# Design review: a nanobody against a GNAT family acetyltransferase

The target is a GNAT family acetyltransferase from Gammaproteobacteria.

Target sequence: MSQIPSVTIKPINWKETLPLRHKVLWPDKPVGFCLVDGDESAWHLGAYLDETMVGVASVFALGEQARLRKFAVDPEHQNKGIGSQMLTFIINALRQQGTVSTFWCDARESASAVYQRVGMKKYGERFFKGDIPYFKMSMSIK

Starting nanobody, numbered sequentially along its chain: QVQLVESGGGLVQAGGSLRLSCAASGSDFRYPYMGWYRQAPGKQRELVAAILIFDTIKYADSVKGRFTLSRDNAKNTVYLQMNSLKPEDTAVYYCNVFWYESYWGQGTQVTVSS

The predicted pose of the binder on its target:
Amino acid sequence: MSQIPSVTIKPINWKETLPLRHKVLWPDKPVGFCLVDGDESAWHLGAYLDETMVGVASVFALGEQARLRKFAVDPEHQNKGIGSQMLTFIINALRQQGTVSTFWCDARESASAVYQRVGMKKYGERFFKGDIPYFKMSMSIK
Amino acid sequence: QVQLVESGGGLVQAGGSLRLSCAASGSDFRYPYMGWYRQAPGKQRELVAAILIFDTIKYADSVKGRFTLSRDNAKNTVYLQMNSLKPEDTAVYYCNVFWYESYWGQGTQVTVSS
């Protein structure tokens, strides 16, 4: 039997990203802090268990590069493979479209394992956003 | 289940115009991939035009400059404006959406007379 819950991934509009972005990434900030320049033209996804959104991701195209931003899984559902399912879905969709050659993000160093499991690799030097260490991570889309 | 309702086909003289529409129902989300394929008798189904996940529109070479694909996200509907129609555009036109799996409409006939 599978020990990883299977989520349903749906395309969502940018407004639907805000509750989970706020809850997970910046719970102590106003909801407006959770906006991202270019949200209205980006590709947004929600991962659902039944009717409950438990994960959110946003993908932005610039030239032949696709950037993952504001990737978040509800803390009550973390470490259950939901993040990997979302990333795998995104990578497969980007390959199928054939319009981008690179998928990348700024990844917290502490969370780099989920990105590495789907084939992303660190590149460049470690950097900081506040006190939190990050790496750029990328993979080729072919 | 997802249902695709196509309309707008018919008979038209060469040089004329038609507008096809396809409304998707039975889904609780807007499909990022929506498009049109066509199949003439004895030929394979071929892509005509599609909207891709970053709103990039792809056209077959044979229709570029004559056909325009657009959508209304509020209605989950895609439109194909076909101008300067030629007899070679005669085919059954099928709406297609994709998310996890493909769904197809039943097709609408377009006939272009010389």
């Amino acid at each position: 039997m599978s020990q990883i819950p299977s989520v349903t991934i749906k395309p969502i509009n940018w407004k639907e990203t805000l509750p989970l972005r706020h809850k997970v990434l910046w719970p102590d900030k106003p909801v407006g802090f959770c906006l991202v320049d270019g949200d209205e033209s980006a590709w947004h996804l929600g991962a659902y268990l039944d009717e409950t959104m438990v994960g959110v991701a946003s993908v932005f195209a610039l030239g032949e590069q696709a950037r993952l931003r504001k990737f978040a899984v509800d803390p009550e559902h973390q470490n259950k493979g939901i993040g990997s399912q979302m990333l795998t879905f995104i990578i497969n969709a980007l390959r199928q479209q054939g319009t981008v050659s690179t998928f990348w993000c700024d990844a917290r160093e502490s969370a780099s394992a989920v990105y590495q499991r789907v084939g992303m690799k660190k590149y460049g030097e470690r950097f900081f956003k506040g006190d939190i260490p990050y790496f750029k991570m990328s993979m080729s889309i072919k | 289940q997802v249902q695709l309702v196509e309309s707008g086909g018919g008979l038209v003289q060469a040089g004329g115009s038609l507008r096809l529409s396809c409304a998707a129902s039975g889904s609780d989300f807007r499909y990022p991939y929506m498009g049109w394929y066509r199949q003439a008798p004895g030929k394979q189904r071929e892509l005509v035009a599609a909207i891709l996940i970053f709103d990039t529109i792809k056209y077959a070479d044979s229709v570029k400059g004559r056909f325009t694909l657009s959508r209304d996200n509020a209605k989950n509907t895609v439109y194909l404006q076909m101008n300067s129609l030629k007899p070679e555009d005669t085919a059954v036109y099928y709406c297609n959406v994709f998310w996890y799996e493909s769904y197809w409409g039943q097709g609408t006939q377009v006939t272009v007379s010389s």

All structures and outcomes described here come from computation, and none has been measured by experiment.

## CDR3 and its neighbors, around target I9 and W43

The first candidate carries Y100→M in CDR3. In the starting nanobody, which is the current lead, Y100 hydrogen-bonds to the backbone of target I9 and rests against target I9 and F89. Introduced into this binder, the mutation is a major setback for predicted binding. The complex cannot be modelled reliably, so the new contacts are unknown. Methionine has neither a ring nor a hydroxyl, and either loss could matter.

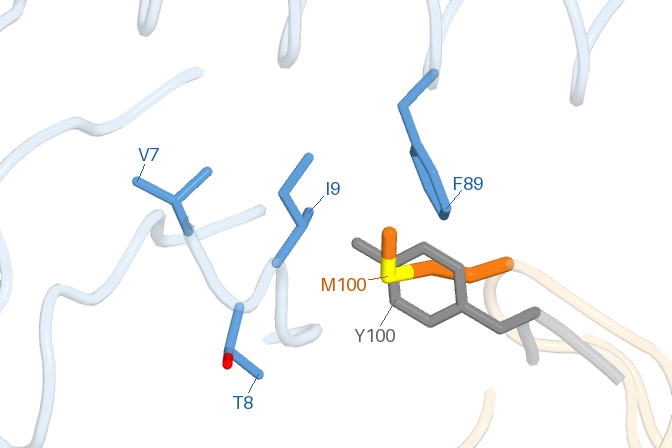
Y100→M beside target V7, T8, I9 and F89, with the old side chain in gray, the new one in orange and target residues in blue. Here and below, any dashes link polar atoms that lie close in one sampled model; only those that persist from model to model count as bonds in the text.

W99→F changes the adjacent residue, which also hydrogen-bonds to the target's I9 backbone and touches target I9, K10, P11, W43, L45 and F89. This variant is predicted to be a far weaker binder than the current lead. No dependable binding geometry emerges, plausibly because phenylalanine covers less surface and has no side-chain hydrogen-bond donor.

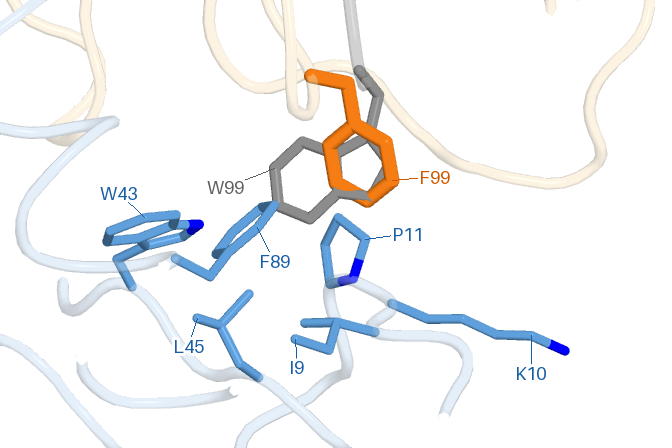
W99→F among target I9, K10, P11, W43, L45 and F89.

Y100→W puts a larger aromatic in place of the tyrosine that meets target I9 and F89. Computed binding deteriorates sharply, and the nanobody's placement becomes uncertain. Tryptophan can donate a hydrogen bond, but its donor sits elsewhere on a bulkier ring and may not reach the target backbone.

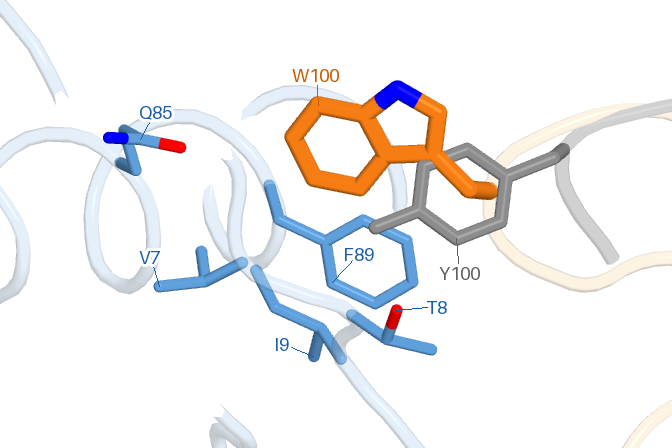
Y100→W with target V7, T8, I9, Q85 and F89.

In CDR1, P32→W replaces a proline that lies against target P11. The mutation is a large setback for modelled binding and yields no trustworthy complex. The indole may be too big for this spot, or the loop may depend on proline's rigidity.

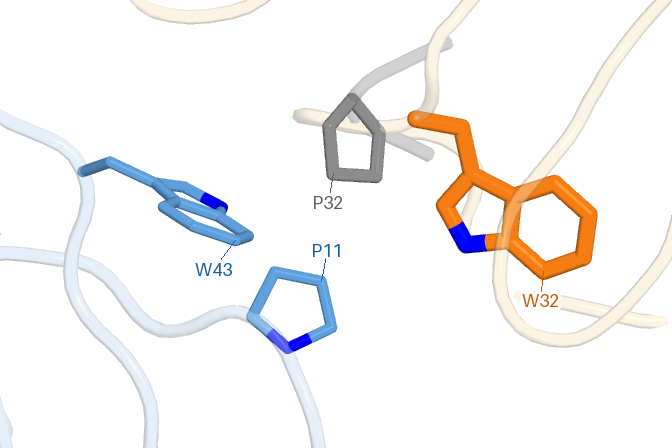
P32→W next to target P11 and W43.

In CDR2, I53→H alters a residue that contacts target W43 and Q97 and makes a backbone hydrogen bond with the latter. The candidate is expected to bind much more weakly than the current lead. Its contacts cannot be read with confidence, but a flat, polar imidazole is probably a poor substitute for a branched hydrocarbon here.

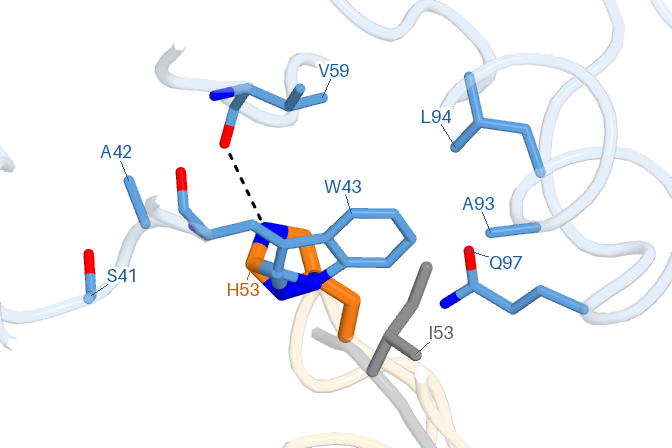
I53→H amid target residues including W43, A93, L94 and Q97.

Y100→F removes only the hydroxyl from the tyrosine facing target I9 and F89. Predicted binding falls steeply, with no reliable docked arrangement, and the starting nanobody remains the current lead. Together with the methionine and tryptophan results, this suggests that the site needs a hydroxyl held just where tyrosine holds it, within reach of the target's I9 backbone.

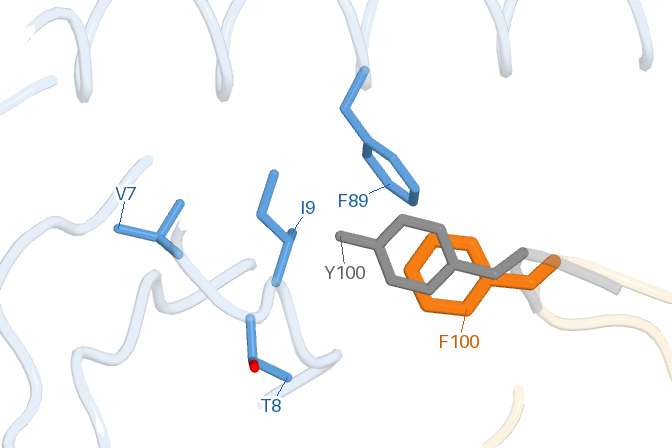
Y100→F beside target V7, T8, I9 and F89.

F29→I replaces a CDR1 ring that leans on target K10 and P11. In this binder, the mutation is a setback for computed binding and is not kept. I29 still touches target P11 but not K10, and the salt bridge from binder D28 to target K10 also disappears. The ring may support the lysine's long side chain in a way that isoleucine cannot.

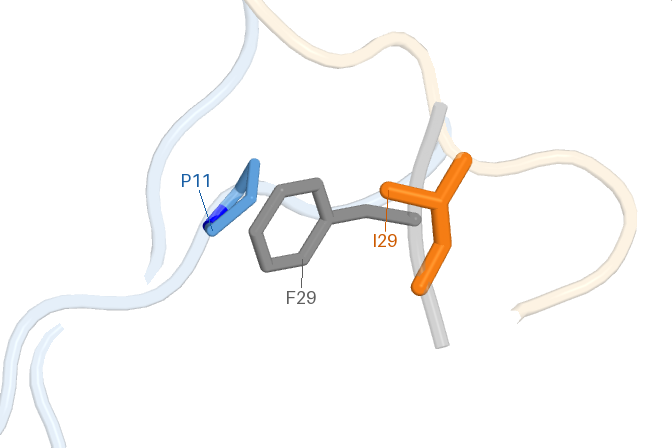
F29→I near target P11, with the old binder superimposed on the new pose.

## CDR3 and CDR1, along the target helix and strand

S102→N lengthens a CDR3 residue that has no persistent contact with the target. As a variant of the current lead, it is a stronger predicted binder, and it becomes the new lead. N102 hydrogen-bonds to Q96 on the target helix, probably because its amide reaches farther than serine's hydroxyl. Other contacts shift toward that helix: binder Y33 meets target Q97, and binder I53 and F98 meet target A93. Meanwhile binder P32 leaves target P11, and binder W99 leaves target W43 and L45. The benefit may reflect this adjustment as well as the new bond.

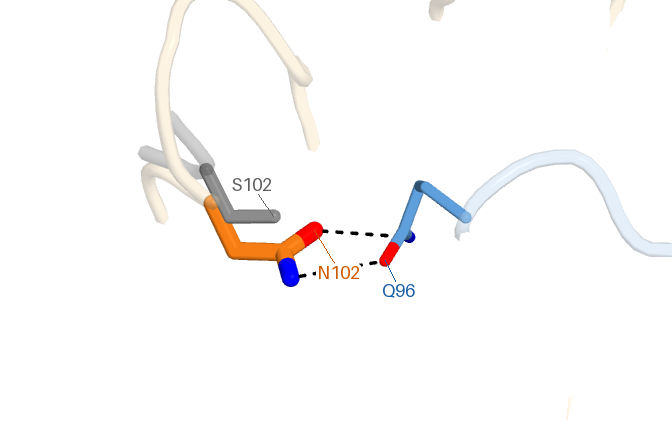
S102→N near target Q96, with the old binder superimposed on the new pose.

F98→Y adds a hydroxyl to a CDR3 ring that now lies along target N92, A93 and Q96. Modelled binding improves, and the mutation is carried forward with N102. Y98 contacts target A93 and Q96 and shows no new hydrogen bond, so the contacts do not explain the gain. A more polar ring might simply suit the amide side chains nearby.

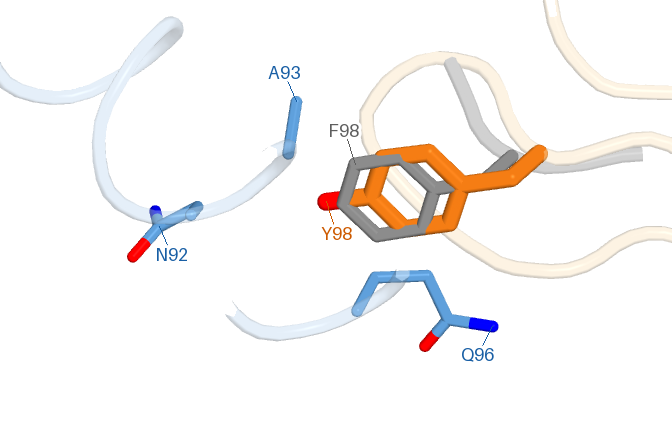
F98→Y alongside target N92, A93 and Q96.

W99→Y replaces the tryptophan that, in the current lead, touches target K10, P11 and F89 but no longer shows its hydrogen bond. Introduced here, the mutation is an improvement for predicted binding and joins the lead. Y99 hydrogen-bonds to the target's I9 backbone and keeps target F89, while contact with target L94 passes from binder F54 to I53. The polar bond seems to outweigh the lost packing. That reading also fits W99→F, although phenylalanine is tested only in the starting background.

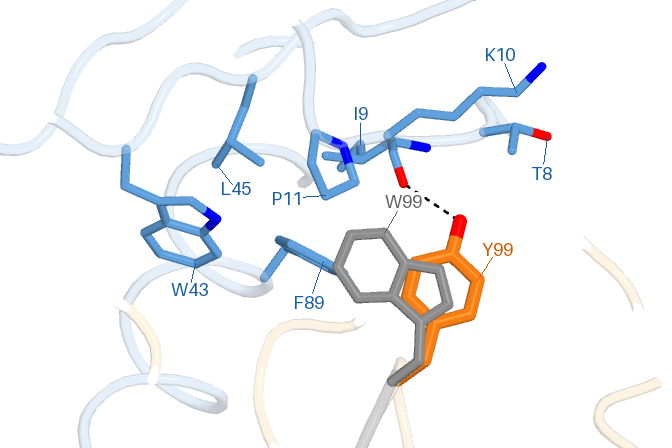
W99→Y among target residues including I9, K10, P11 and F89.

Y33→I exchanges a CDR1 aromatic, in contact with target Q96 and Q97, for a branched aliphatic residue. The candidate is computed to be a stronger binder and takes over as the current lead. I33 touches the same glutamines, and binder Y98 loses a contact with target N92 that comes and goes between models. These contacts offer no clear cause, though a smaller side chain may fit more easily against the helix.

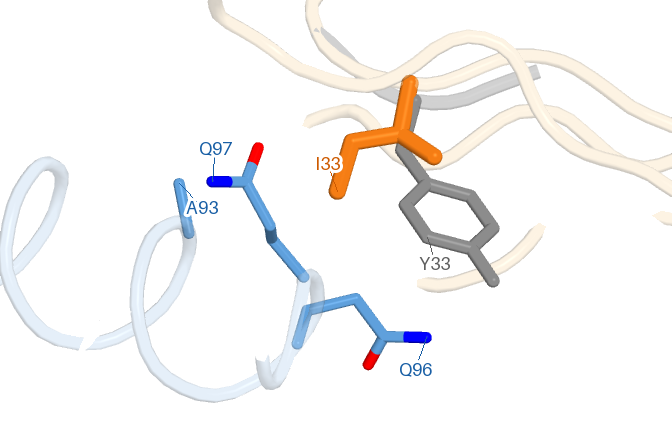
Y33→I facing target A93, Q96 and Q97.

Y99→V shortens the residue that bonds to the target's I9 backbone and sits against target F89. Predicted binding deteriorates, so Y99 stays. V99 retains target F89 and binder Y98 regains target N92, but the hydrogen bond is gone. Valine, like phenylalanine, has no side-chain donor, which supports the inference that this position benefits from one.

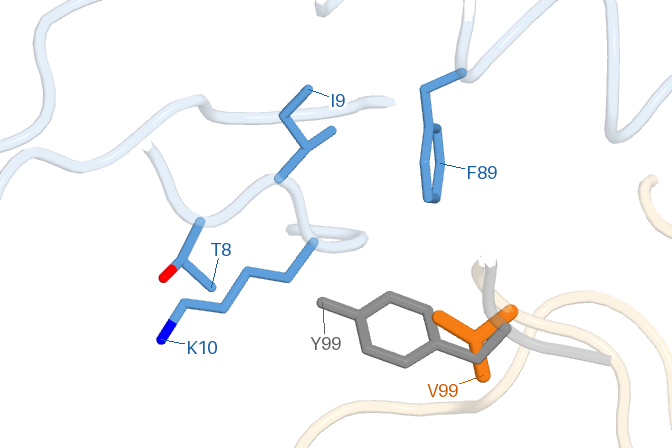
Y99→V with target T8, I9, K10 and F89.

## CDR2 and CDR1, between the target sheet and Q97

I53→R brings a long, charged side chain to a position now surrounded by target W43, A93, L94 and Q97. The mutation is a severe setback for expected binding, gives no credible model of the complex and is dropped. As with histidine, the likely difficulty is fitting a larger, polar group into a mostly hydrophobic recess.

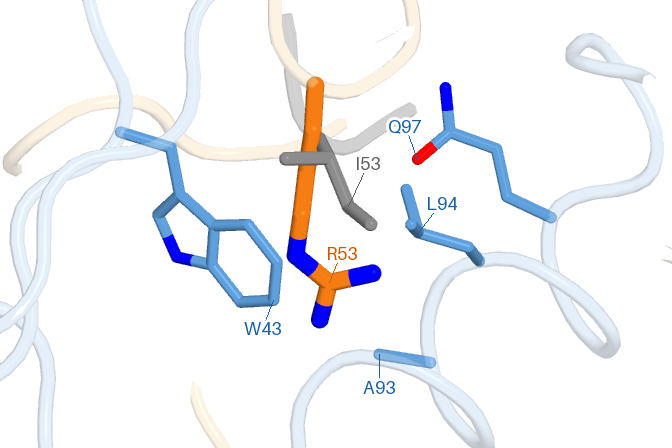
I53→R amid target W43, A93, L94 and Q97.

F54→N swaps the CDR2 ring that covers target W43, V59, F60 and A61 for a small amide. This variant is a weaker predicted binder than the current lead, which keeps F54. N54 only grazes target S41 and A61, and binder I53 loses target A93 and L94. The ring probably both buries this patch of the sheet and helps seat its neighbor.

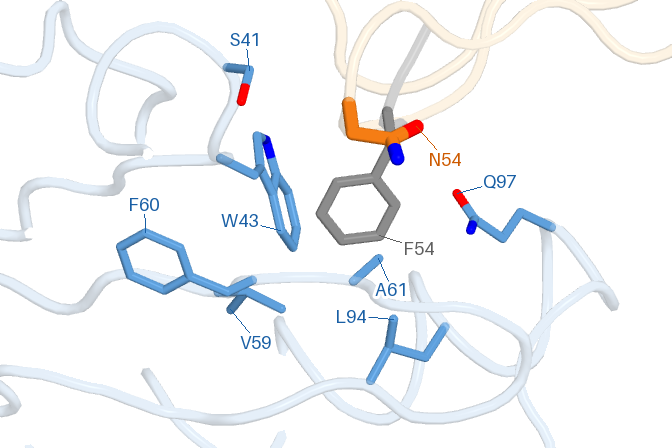
F54→N with target residues including S41, W43, V59, F60 and A61.

I33→M places a flexible, unbranched side chain where isoleucine meets target Q96 and Q97. Computed binding remains comparable, and the current lead retains I33. M33 reaches the same glutamines, which suggests that the exact shape of an aliphatic residue matters little here.

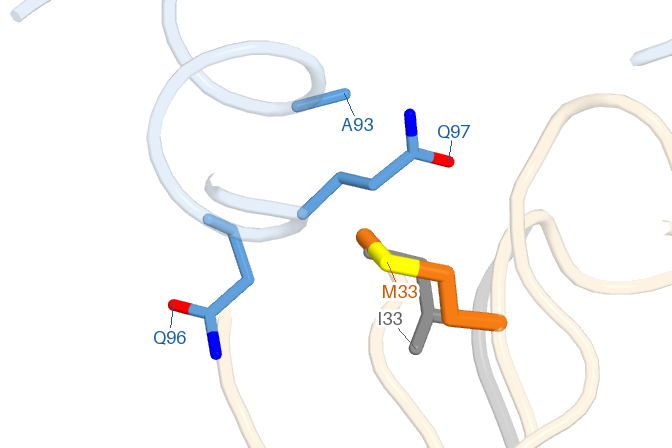
I33→M facing target A93, Q96 and Q97.

D55→G removes an acidic CDR2 side chain that makes no lasting contact with the target. In this binder, it is a neutral change for predicted binding and is not adopted. G55 also stays clear of the target, although binder F54 picks up target L94. The aspartate appears to contribute little to the interface.

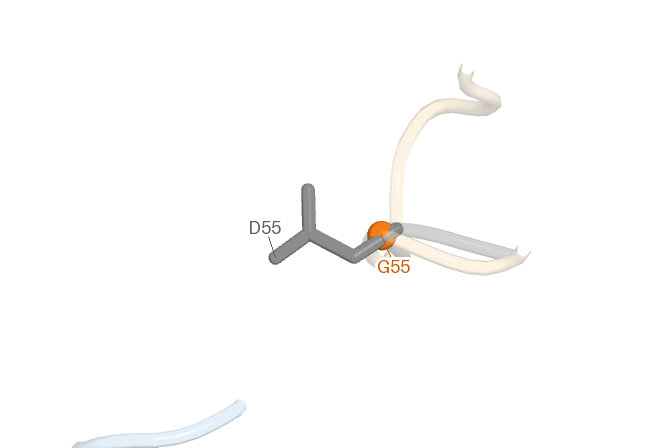
D55→G, with no target residue close enough to be drawn.

## The interface as a whole

The best design overall carries Y33→I + F98→Y + W99→Y + S102→N. Its interface is modelled with confidence, and it is predicted to bind far better than the starting nanobody.

Final sequence: QVQLVESGGGLVQAGGSLRLSCAASGSDFRYPIMGWYRQAPGKQRELVAAILIFDTIKYADSVKGRFTLSRDNAKNTVYLQMNSLKPEDTAVYYCNVYYYENYWGQGTQVTVSS

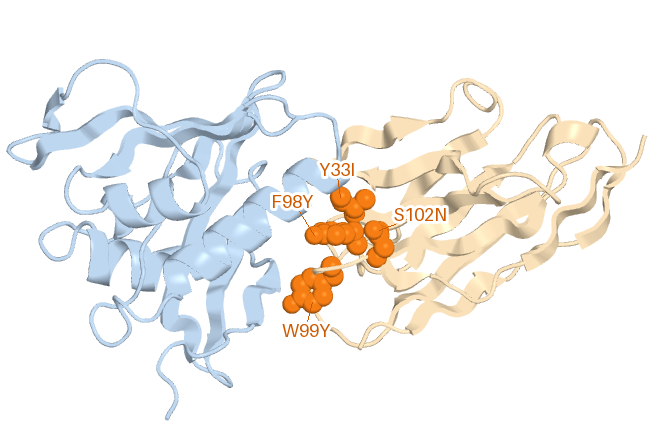
The whole final complex, with the target in pale blue, the binder in pale orange and the side chains that differ from the start as orange spheres.

At the target strand, the predictions favor tyrosines at binder positions 99 and 100, each hydrogen-bonding to the backbone of target I9 and resting on target F89. Position 100 accepts none of the substitutes tried, even phenylalanine, and position 99 fares worse without a donor. Nearby, they favor binder F29 over isoleucine against target K10 and P11, and the compact binder P32 over tryptophan against target P11 and W43.

Between the target's sheet and helix, the predictions favor hydrophobic side chains, with binder I53 against target W43, A93 and L94 and binder F54 across target W43 and V59 to A61. Polar or charged replacements at these two positions are best avoided, whereas binder position 55 tolerates losing its side chain.

Along the target helix, predicted binding is best with an aliphatic residue, isoleucine or methionine, at binder position 33 against target Q96 and Q97, a tyrosine at binder position 98 over target A93 and Q96, and an asparagine at binder position 102 to hydrogen-bond with target Q96.